A serine on a short strand of the target, with lysines close by on either side, offers both its hydroxyl and its backbone to any loop that comes near. The target is a DUF4174 domain-containing protein from Bacteriovoracales, possibly just one domain of it, and our binder is a nanobody of 114 residues. Every structure here is computed, and every gain or loss of binding is a prediction rather than a measurement.

The target sequence: MNSVILFSFLISGMLFSGEFRVIQCDETYHNLQSKVLKKNKFLAKDLKLQLQLKKEIQGCQLIGLDGGVKASSKKIFKLETLEALINSMPMRQAELREQGQNN

The starting nanobody: QVQLVESGGGLVQAGGSLRLSCAASGSIFSDNFVGWYRQAPGKQRELVAAIFDTGSTFYADSVKGRFTLSRDNAKNTVYLQMNSLKPEDTAVYYCNVDADEIYWGQGTQVTVSS

We number each chain sequentially, without an antibody numbering scheme. Our serine is the target's S72. Beyond it runs a loop carrying K74, K75, F77 and K78, then a helical surface with E80, T81, A84, L85 and S88. The nanobody's CDR2 lies along the strand, CDR3 meets K78, and framework residues Y37 and L47 cover the helix. We compare each variant with the parent sequence, meaning the best design up to that point.

## Variant 1: T54N and S56P

We begin in CDR2 with T54N and S56P, and get a far poorer predicted binder. In the parent sequence, both side chains hydrogen-bond to the target's S72, and T54 also rests against S73. The variant has no reliable bound position. Proline cannot donate a hydrogen bond and restricts the backbone, which may disturb the loop, though asparagine could share the blame.

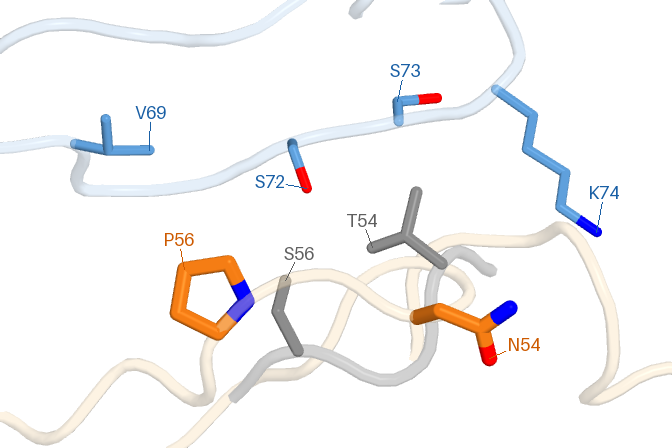
T54N and S56P near target V69, S72, S73 and K74, with old side chains in gray, new ones in orange and target residues in blue. The close-ups each come from a single predicted structure, whose polar contacts are dashed; the description keeps to bonds found in a majority of the models.

## Variant 2: F33A and E101R

Pairing F33A in CDR1 with E101R in CDR3 gives a better predicted binder. The F33 ring lies against the target's T81, whereas alanine makes no lasting contact, and neither does either residue at 101. Meanwhile, the binder's T54 gains a hydrogen bond to the backbone of S72. Removing the ring may let CDR2 settle closer, but we cannot separate that from the charge reversal. Both replacements enter the parent sequence.

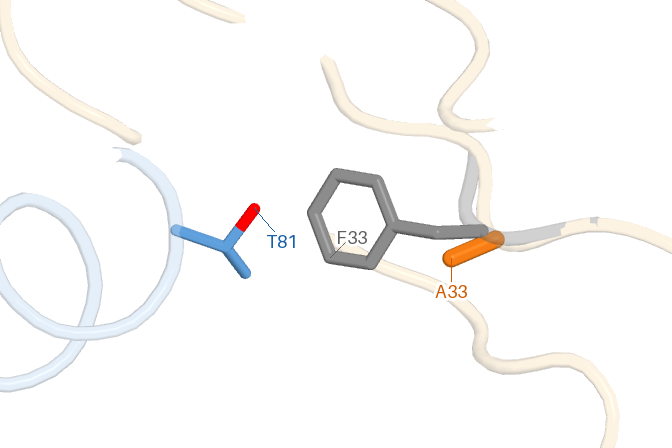
F33A beside target T81.

## Variant 3: S56A and I102L

With S56A in CDR2 and I102L in CDR3, we have a much poorer predicted binder. Alanine lacks the hydroxyl that bonds to the target's S72, and leucine reshapes a side chain that lies against K78 and E80. The variant cannot be placed on the target with confidence. The missing hydroxyl is a plausible cause, although neither replacement is tested alone.

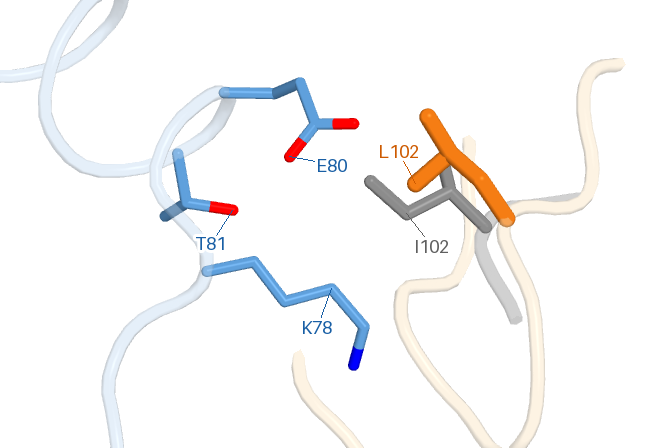
I102L near target K78, E80 and T81, with the variant laid onto the parent sequence's pose.

## Variant 4: S56D and I102V

At the same positions, S56D and I102V also make a far poorer predicted binder, with no dependable pose. Aspartate can accept a hydrogen bond from the target's S72, but unlike serine its side chain cannot normally donate one, and its charge is costly to bury. Valine shortens the reach toward K78 and E80. Either could matter.

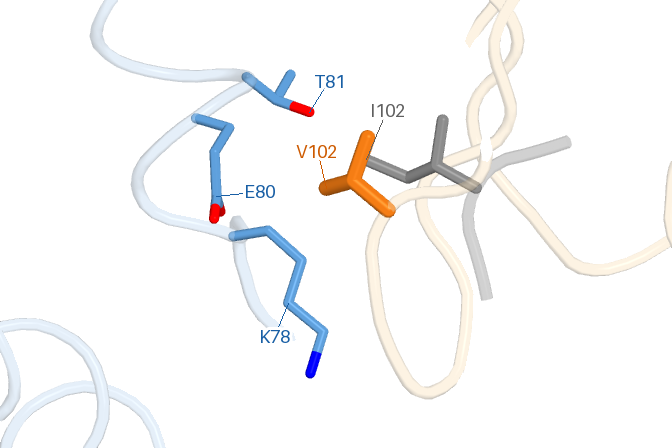
I102V near target K78, E80 and T81.

## Variant 5: T54Q and S56Q

Now we put glutamine at both CDR2 positions, T54Q and S56Q, and the result is a much poorer predicted binder. The original hydroxyls hold the target's S72 at close range, with T54 reaching its backbone too. With the glutamines, no convincing complex emerges. They can form hydrogen bonds, but are probably too long for a loop lying so near the strand.

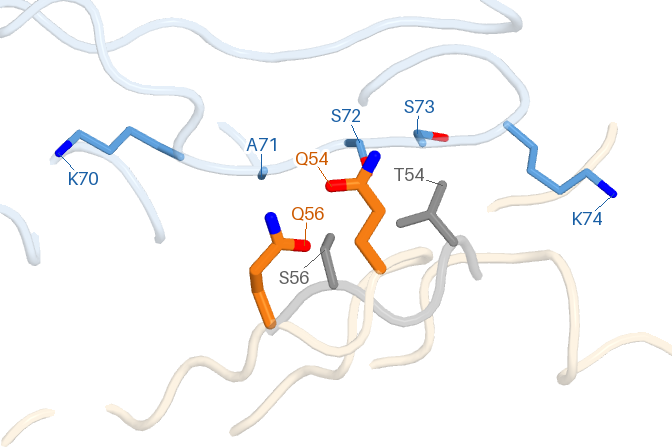
T54Q and S56Q beside target K70, A71, S72, S73 and K74.

## Variant 6: F58L and A99D

The variant carrying F58L in CDR2 and A99D in CDR3 is a far poorer predicted binder. F58 covers the target's L85 and S88, while leucine keeps only L85. Position 99 still bonds to K78 through its backbone, and the binder's S56 even gains a bond to the backbone of S72. These modest shifts hardly explain so large a drop. An extra carboxylate beside the binder's D98 might be unfavorable, but that is a guess.

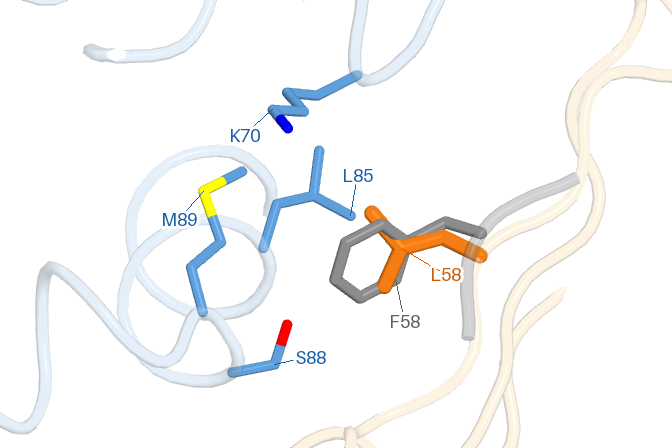
F58L near target K70, L85, S88 and M89.

## Variant 7: N32Y

On its own, N32Y in CDR1 yields a poorer predicted binder. Asparagine only grazes the target's K75, and the larger tyrosine does no more. Over in CDR2, S56 trades its hydrogen bond with the S72 side chain for one with the backbone. The ring apparently adds bulk without finding a useful surface, though the contacts leave the cause open.

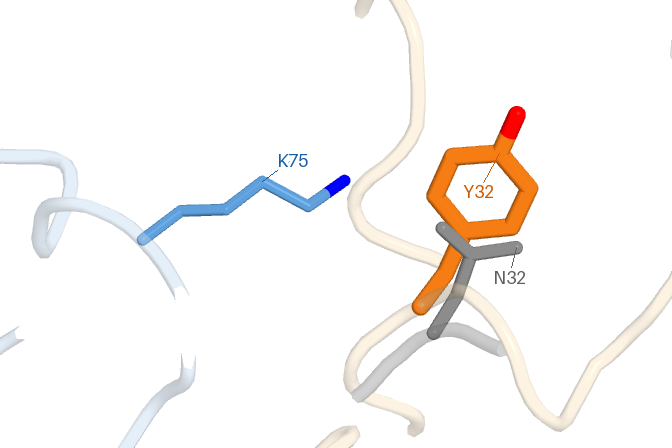
N32Y beside target K75.

## Variant 8: D53Y

D53Y, in CDR2, leaves us with a much poorer predicted binder. The aspartate nestles against the target's S73 and K74 and hydrogen-bonds to the backbone of K74. With tyrosine, the binding position becomes uncertain. Here a single replacement is responsible, and it suggests that this lysine-rich turn suits a compact, negatively charged acceptor far more than a bulky ring.

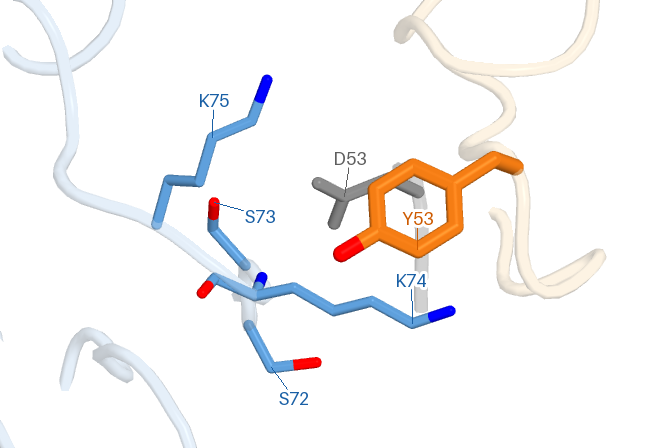
D53Y near target S72, S73, K74 and K75, with the variant laid onto the parent sequence's pose.

## Variant 9: S56N

Change only S56N, and the variant is neither a better nor a poorer predicted binder to any clear degree. Asparagine keeps the hydrogen bond to the target's S72, although the binder's T54 loses its bond to that residue's backbone. So serine is not the only option at 56. A fairly short, neutral group that can both donate and accept seems enough. The parent sequence keeps its serine.

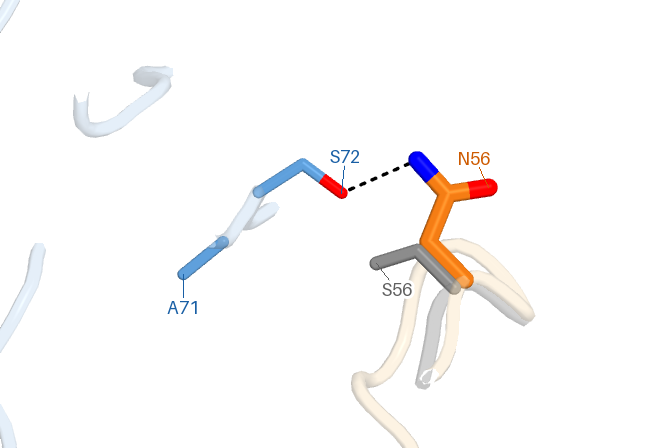
S56N beside target A71 and S72.

## Variant 10: N32D and D98K

Combining N32D in CDR1 with D98K in CDR3 produces a far poorer predicted binder. N32 only brushes the target's K75, but D98 forms a salt bridge with K78 and a hydrogen bond with T81. Lysine at 98 would set positive charge against positive charge, and no trustworthy pose is found. That reversal is the likelier cause, though N32D comes along with it.

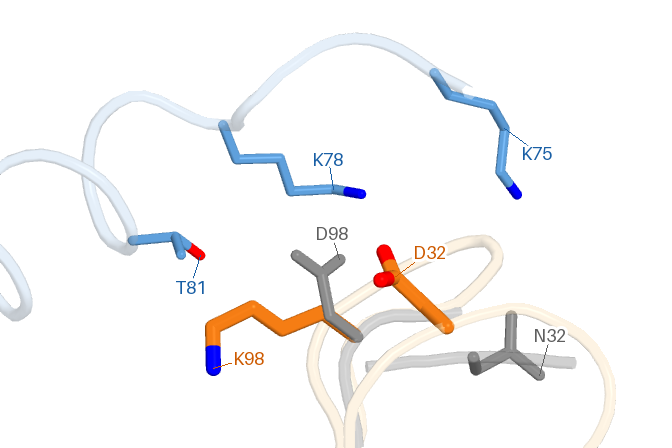
D98K and N32D near target K75, K78 and T81, with the variant laid onto the parent sequence's pose.

## Variant 11: T54L and D98R

What about T54L with D98R? This is a much poorer predicted binder, again without a reliable placement. Leucine has no hydroxyl to offer the target's S72, and arginine puts a positive charge where aspartate pairs with K78. Polar contacts in both CDR2 and CDR3 are disturbed at once, so we cannot divide the loss between them.

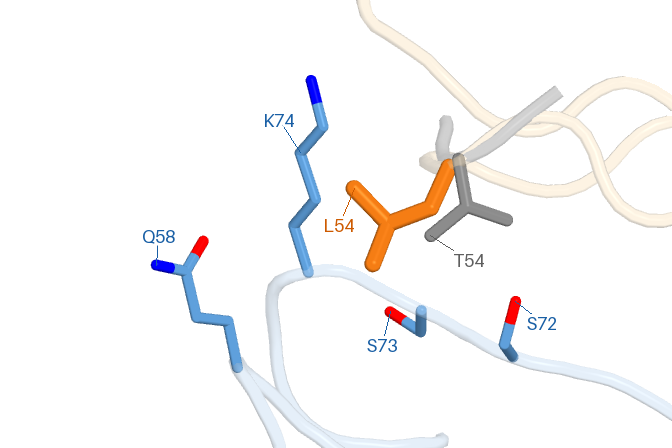
T54L near target Q58, S72, S73 and K74, with the variant laid onto the parent sequence's pose.

## Variant 12: D98Y

Taken alone, D98Y makes a far poorer predicted binder. The aspartate links the target's K78 and T81, and with tyrosine in its place the nanobody finds no well-defined position. Tyrosine brings no positive charge, so repulsion is not needed for a large loss at 98. Giving up the salt bridge, perhaps together with crowding by the ring, appears sufficient.

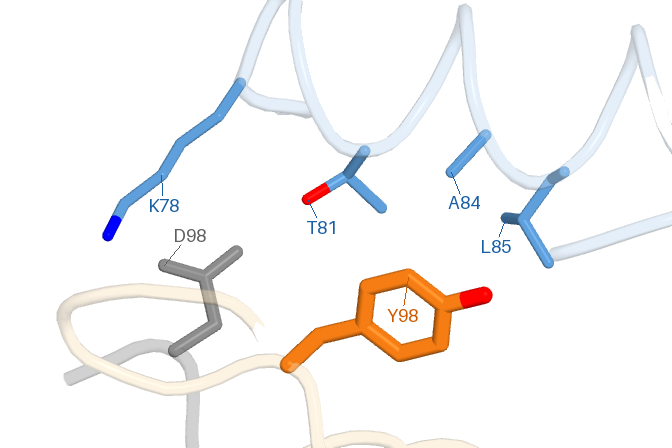
D98Y near target K78, T81, A84 and L85.

## Variant 13: T57K

Back in CDR2, T57K gives about as good a predicted binder as the parent sequence. Threonine only skims the target's K70, and lysine makes no persistent contact at all. This peripheral position seems to have room for a long side chain, which can presumably point its charge into solvent. We do not carry the replacement forward.

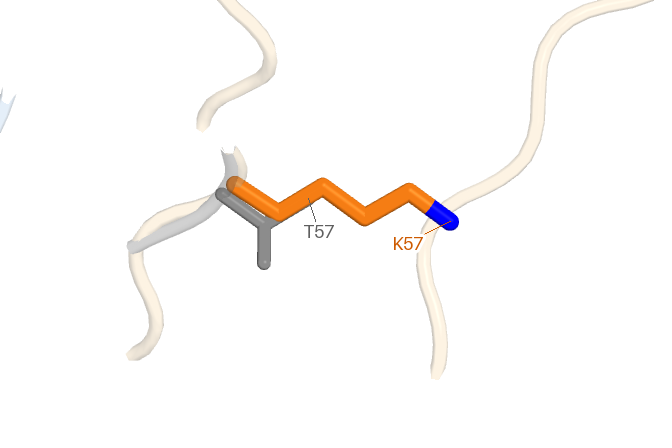
T57K, with no target residue close enough to be drawn.

## Variant 14: D53E and T54S

Next come D53E and T54S, and the outcome is a much poorer predicted binder. D53 bonds to the backbone of the target's K74, while T54 bonds to S72 and fits against S73. Glutamate keeps the charge and serine keeps the hydroxyl, yet the complex can no longer be modelled with confidence. Exact length or shape probably matters at one or both positions, beyond having the same functional group.

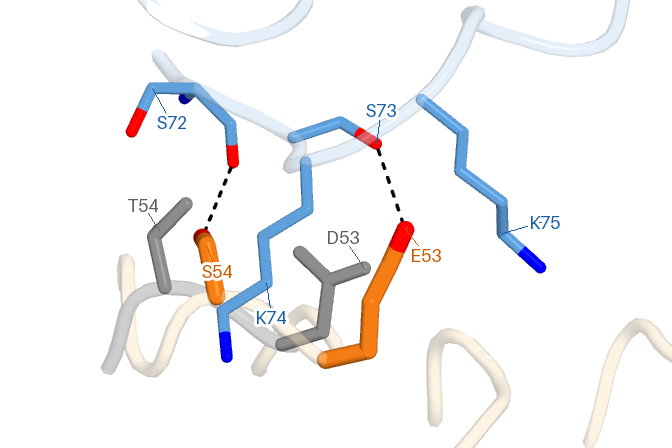
T54S and D53E beside target S72, S73, K74 and K75.

## Variant 15: A33V and D98Y

When A33V accompanies D98Y, we get a far poorer predicted binder. This time there is a pose to inspect. Valine lightly touches the target's T81, which alanine does not, and the binder's F52 gains contact there too. Tyrosine lies against E80 and T81, but the salt bridge to K78 and the hydrogen bond to T81 are gone, and the binder's I102 also lets go of K78. The new packing appears not to repay what the aspartate provides.

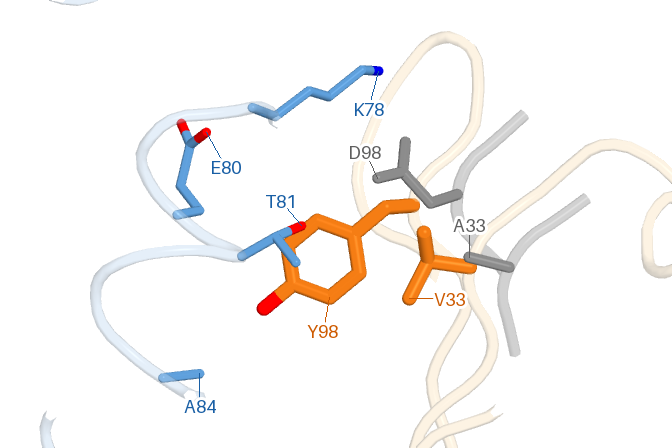
D98Y and A33V near target K78, E80, T81 and A84.

## Variant 16: T57E

With T57E, the nanobody is a better predicted binder. Glutamate, like threonine, makes only glancing contact with the target's K70, and no salt bridge appears. Next door, the binder's S56 settles against S72 and moves its hydrogen bond to the backbone. That same switch accompanies the loss with N32Y, so it is not a sufficient explanation. Longer-range attraction to the target's lysines may help, although lysine at 57 costs nothing evident. T57E joins the parent sequence.

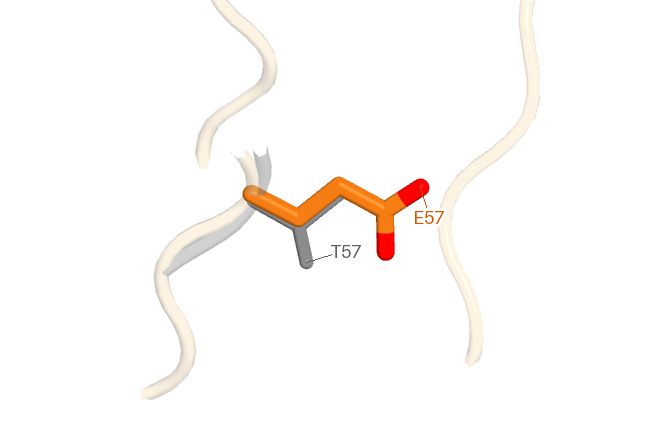
T57E, with no target residue near enough to be shown.

## Variant 17: F58A and I102M

Together, F58A and I102M give a better predicted binder. F58 lies across the target's L85, S88 and M89, whereas alanine only brushes K70 and L85. Methionine exchanges the isoleucine's packing against K78 and E80 for light contact with E80 and T81. The gain comes elsewhere, as framework D61 forms a backbone-to-backbone hydrogen bond with the target's S88.

Perhaps removing the ring lets the framework approach the helix. But leucine at 58, paired with A99D, fares badly, so we cannot claim that smaller is always better, or credit either replacement alone. Both pass into the parent sequence.

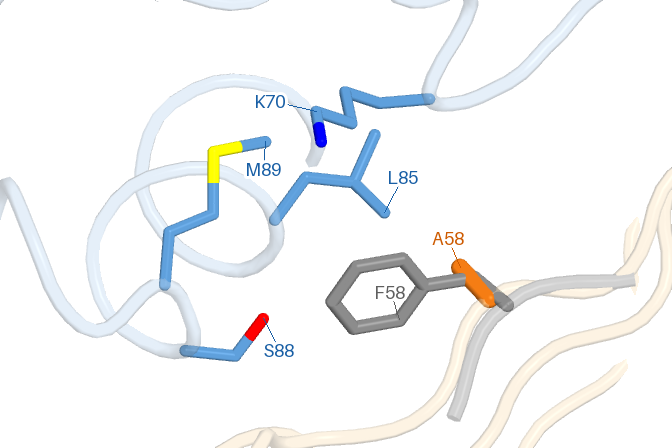
F58A near target K70, L85, S88 and M89.

## Variant 18: F52L and M102I

F52L in CDR2, with M102I restoring the isoleucine in CDR3, makes a much poorer predicted binder. The F52 ring spans the target's A71, F77, T81 and L85, and leucine retains only F77. Isoleucine at 102 just grazes K78, where methionine grazes E80 and T81.

The whole nanobody shifts. Its Y37 leaves the target's A84, and its L47 moves from A84 and L85 to E80, while its A58 and K64 pick up L85 and S88. Since earlier parent sequences accommodate isoleucine at 102, the lost ring is the more likely cause.

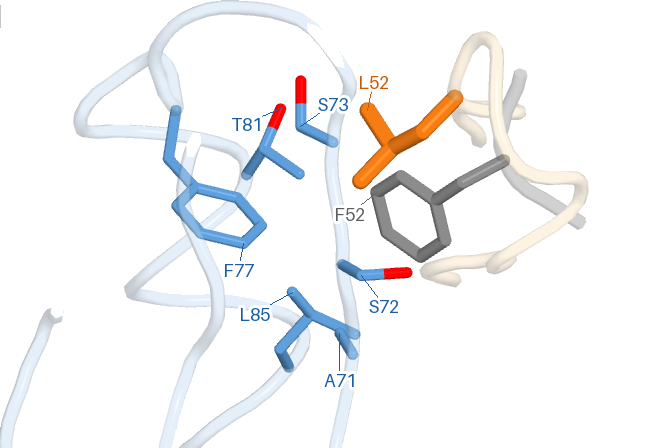
F52L among target A71, S72, S73, F77, T81 and L85.

## What the target asks of a binder

The best design is variant 17, carrying F33A, T57E, F58A, E101R and I102M. It is a far better predicted binder than the starting nanobody, and its interface is modelled with confidence.

Its sequence: QVQLVESGGGLVQAGGSLRLSCAASGSIFSDNAVGWYRQAPGKQRELVAAIFDTGSEAYADSVKGRFTLSRDNAKNTVYLQMNSLKPEDTAVYYCNVDADRMYWGQGTQVTVSS

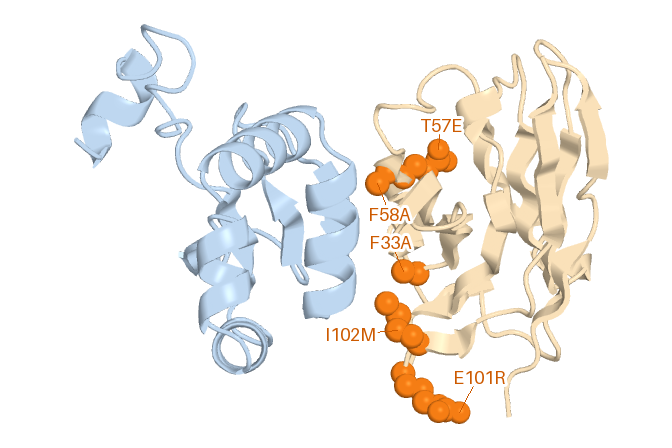
The whole final complex, with the target in pale blue, the binder in pale orange and the side chains that differ from the start as orange spheres.

Along the target's S72 to K74, the predictions favor short, polar side chains: aspartate at binder position 53, threonine at 54, and serine or asparagine at 56. They also favor aspartate at 98, pairing with the target's K78 and T81, while the backbone of the binder's A99 bonds to K78 as well.

Between these polar contacts, the preferred design keeps an aromatic ring at 52 to bridge the target's strand and helix. Its framework Y37 and L47 cover the A84 and L85 patch, its D61 meets S88 and P90, and its D31 and N32 bond to K75. Of those supporting positions, only 32 is varied here. Around the edges, the predictions favor glutamate at 57, and alanines at 33 and 58, each tested alongside another replacement.

What they discourage is tyrosine at 32, 53 or 98 and, on the evidence of paired replacements, positive charge facing K78, long side chains against S72, and a smaller residue at 52. Extra bulk at the rim seems dispensable, provided the short polar contacts and the central ring stay in place.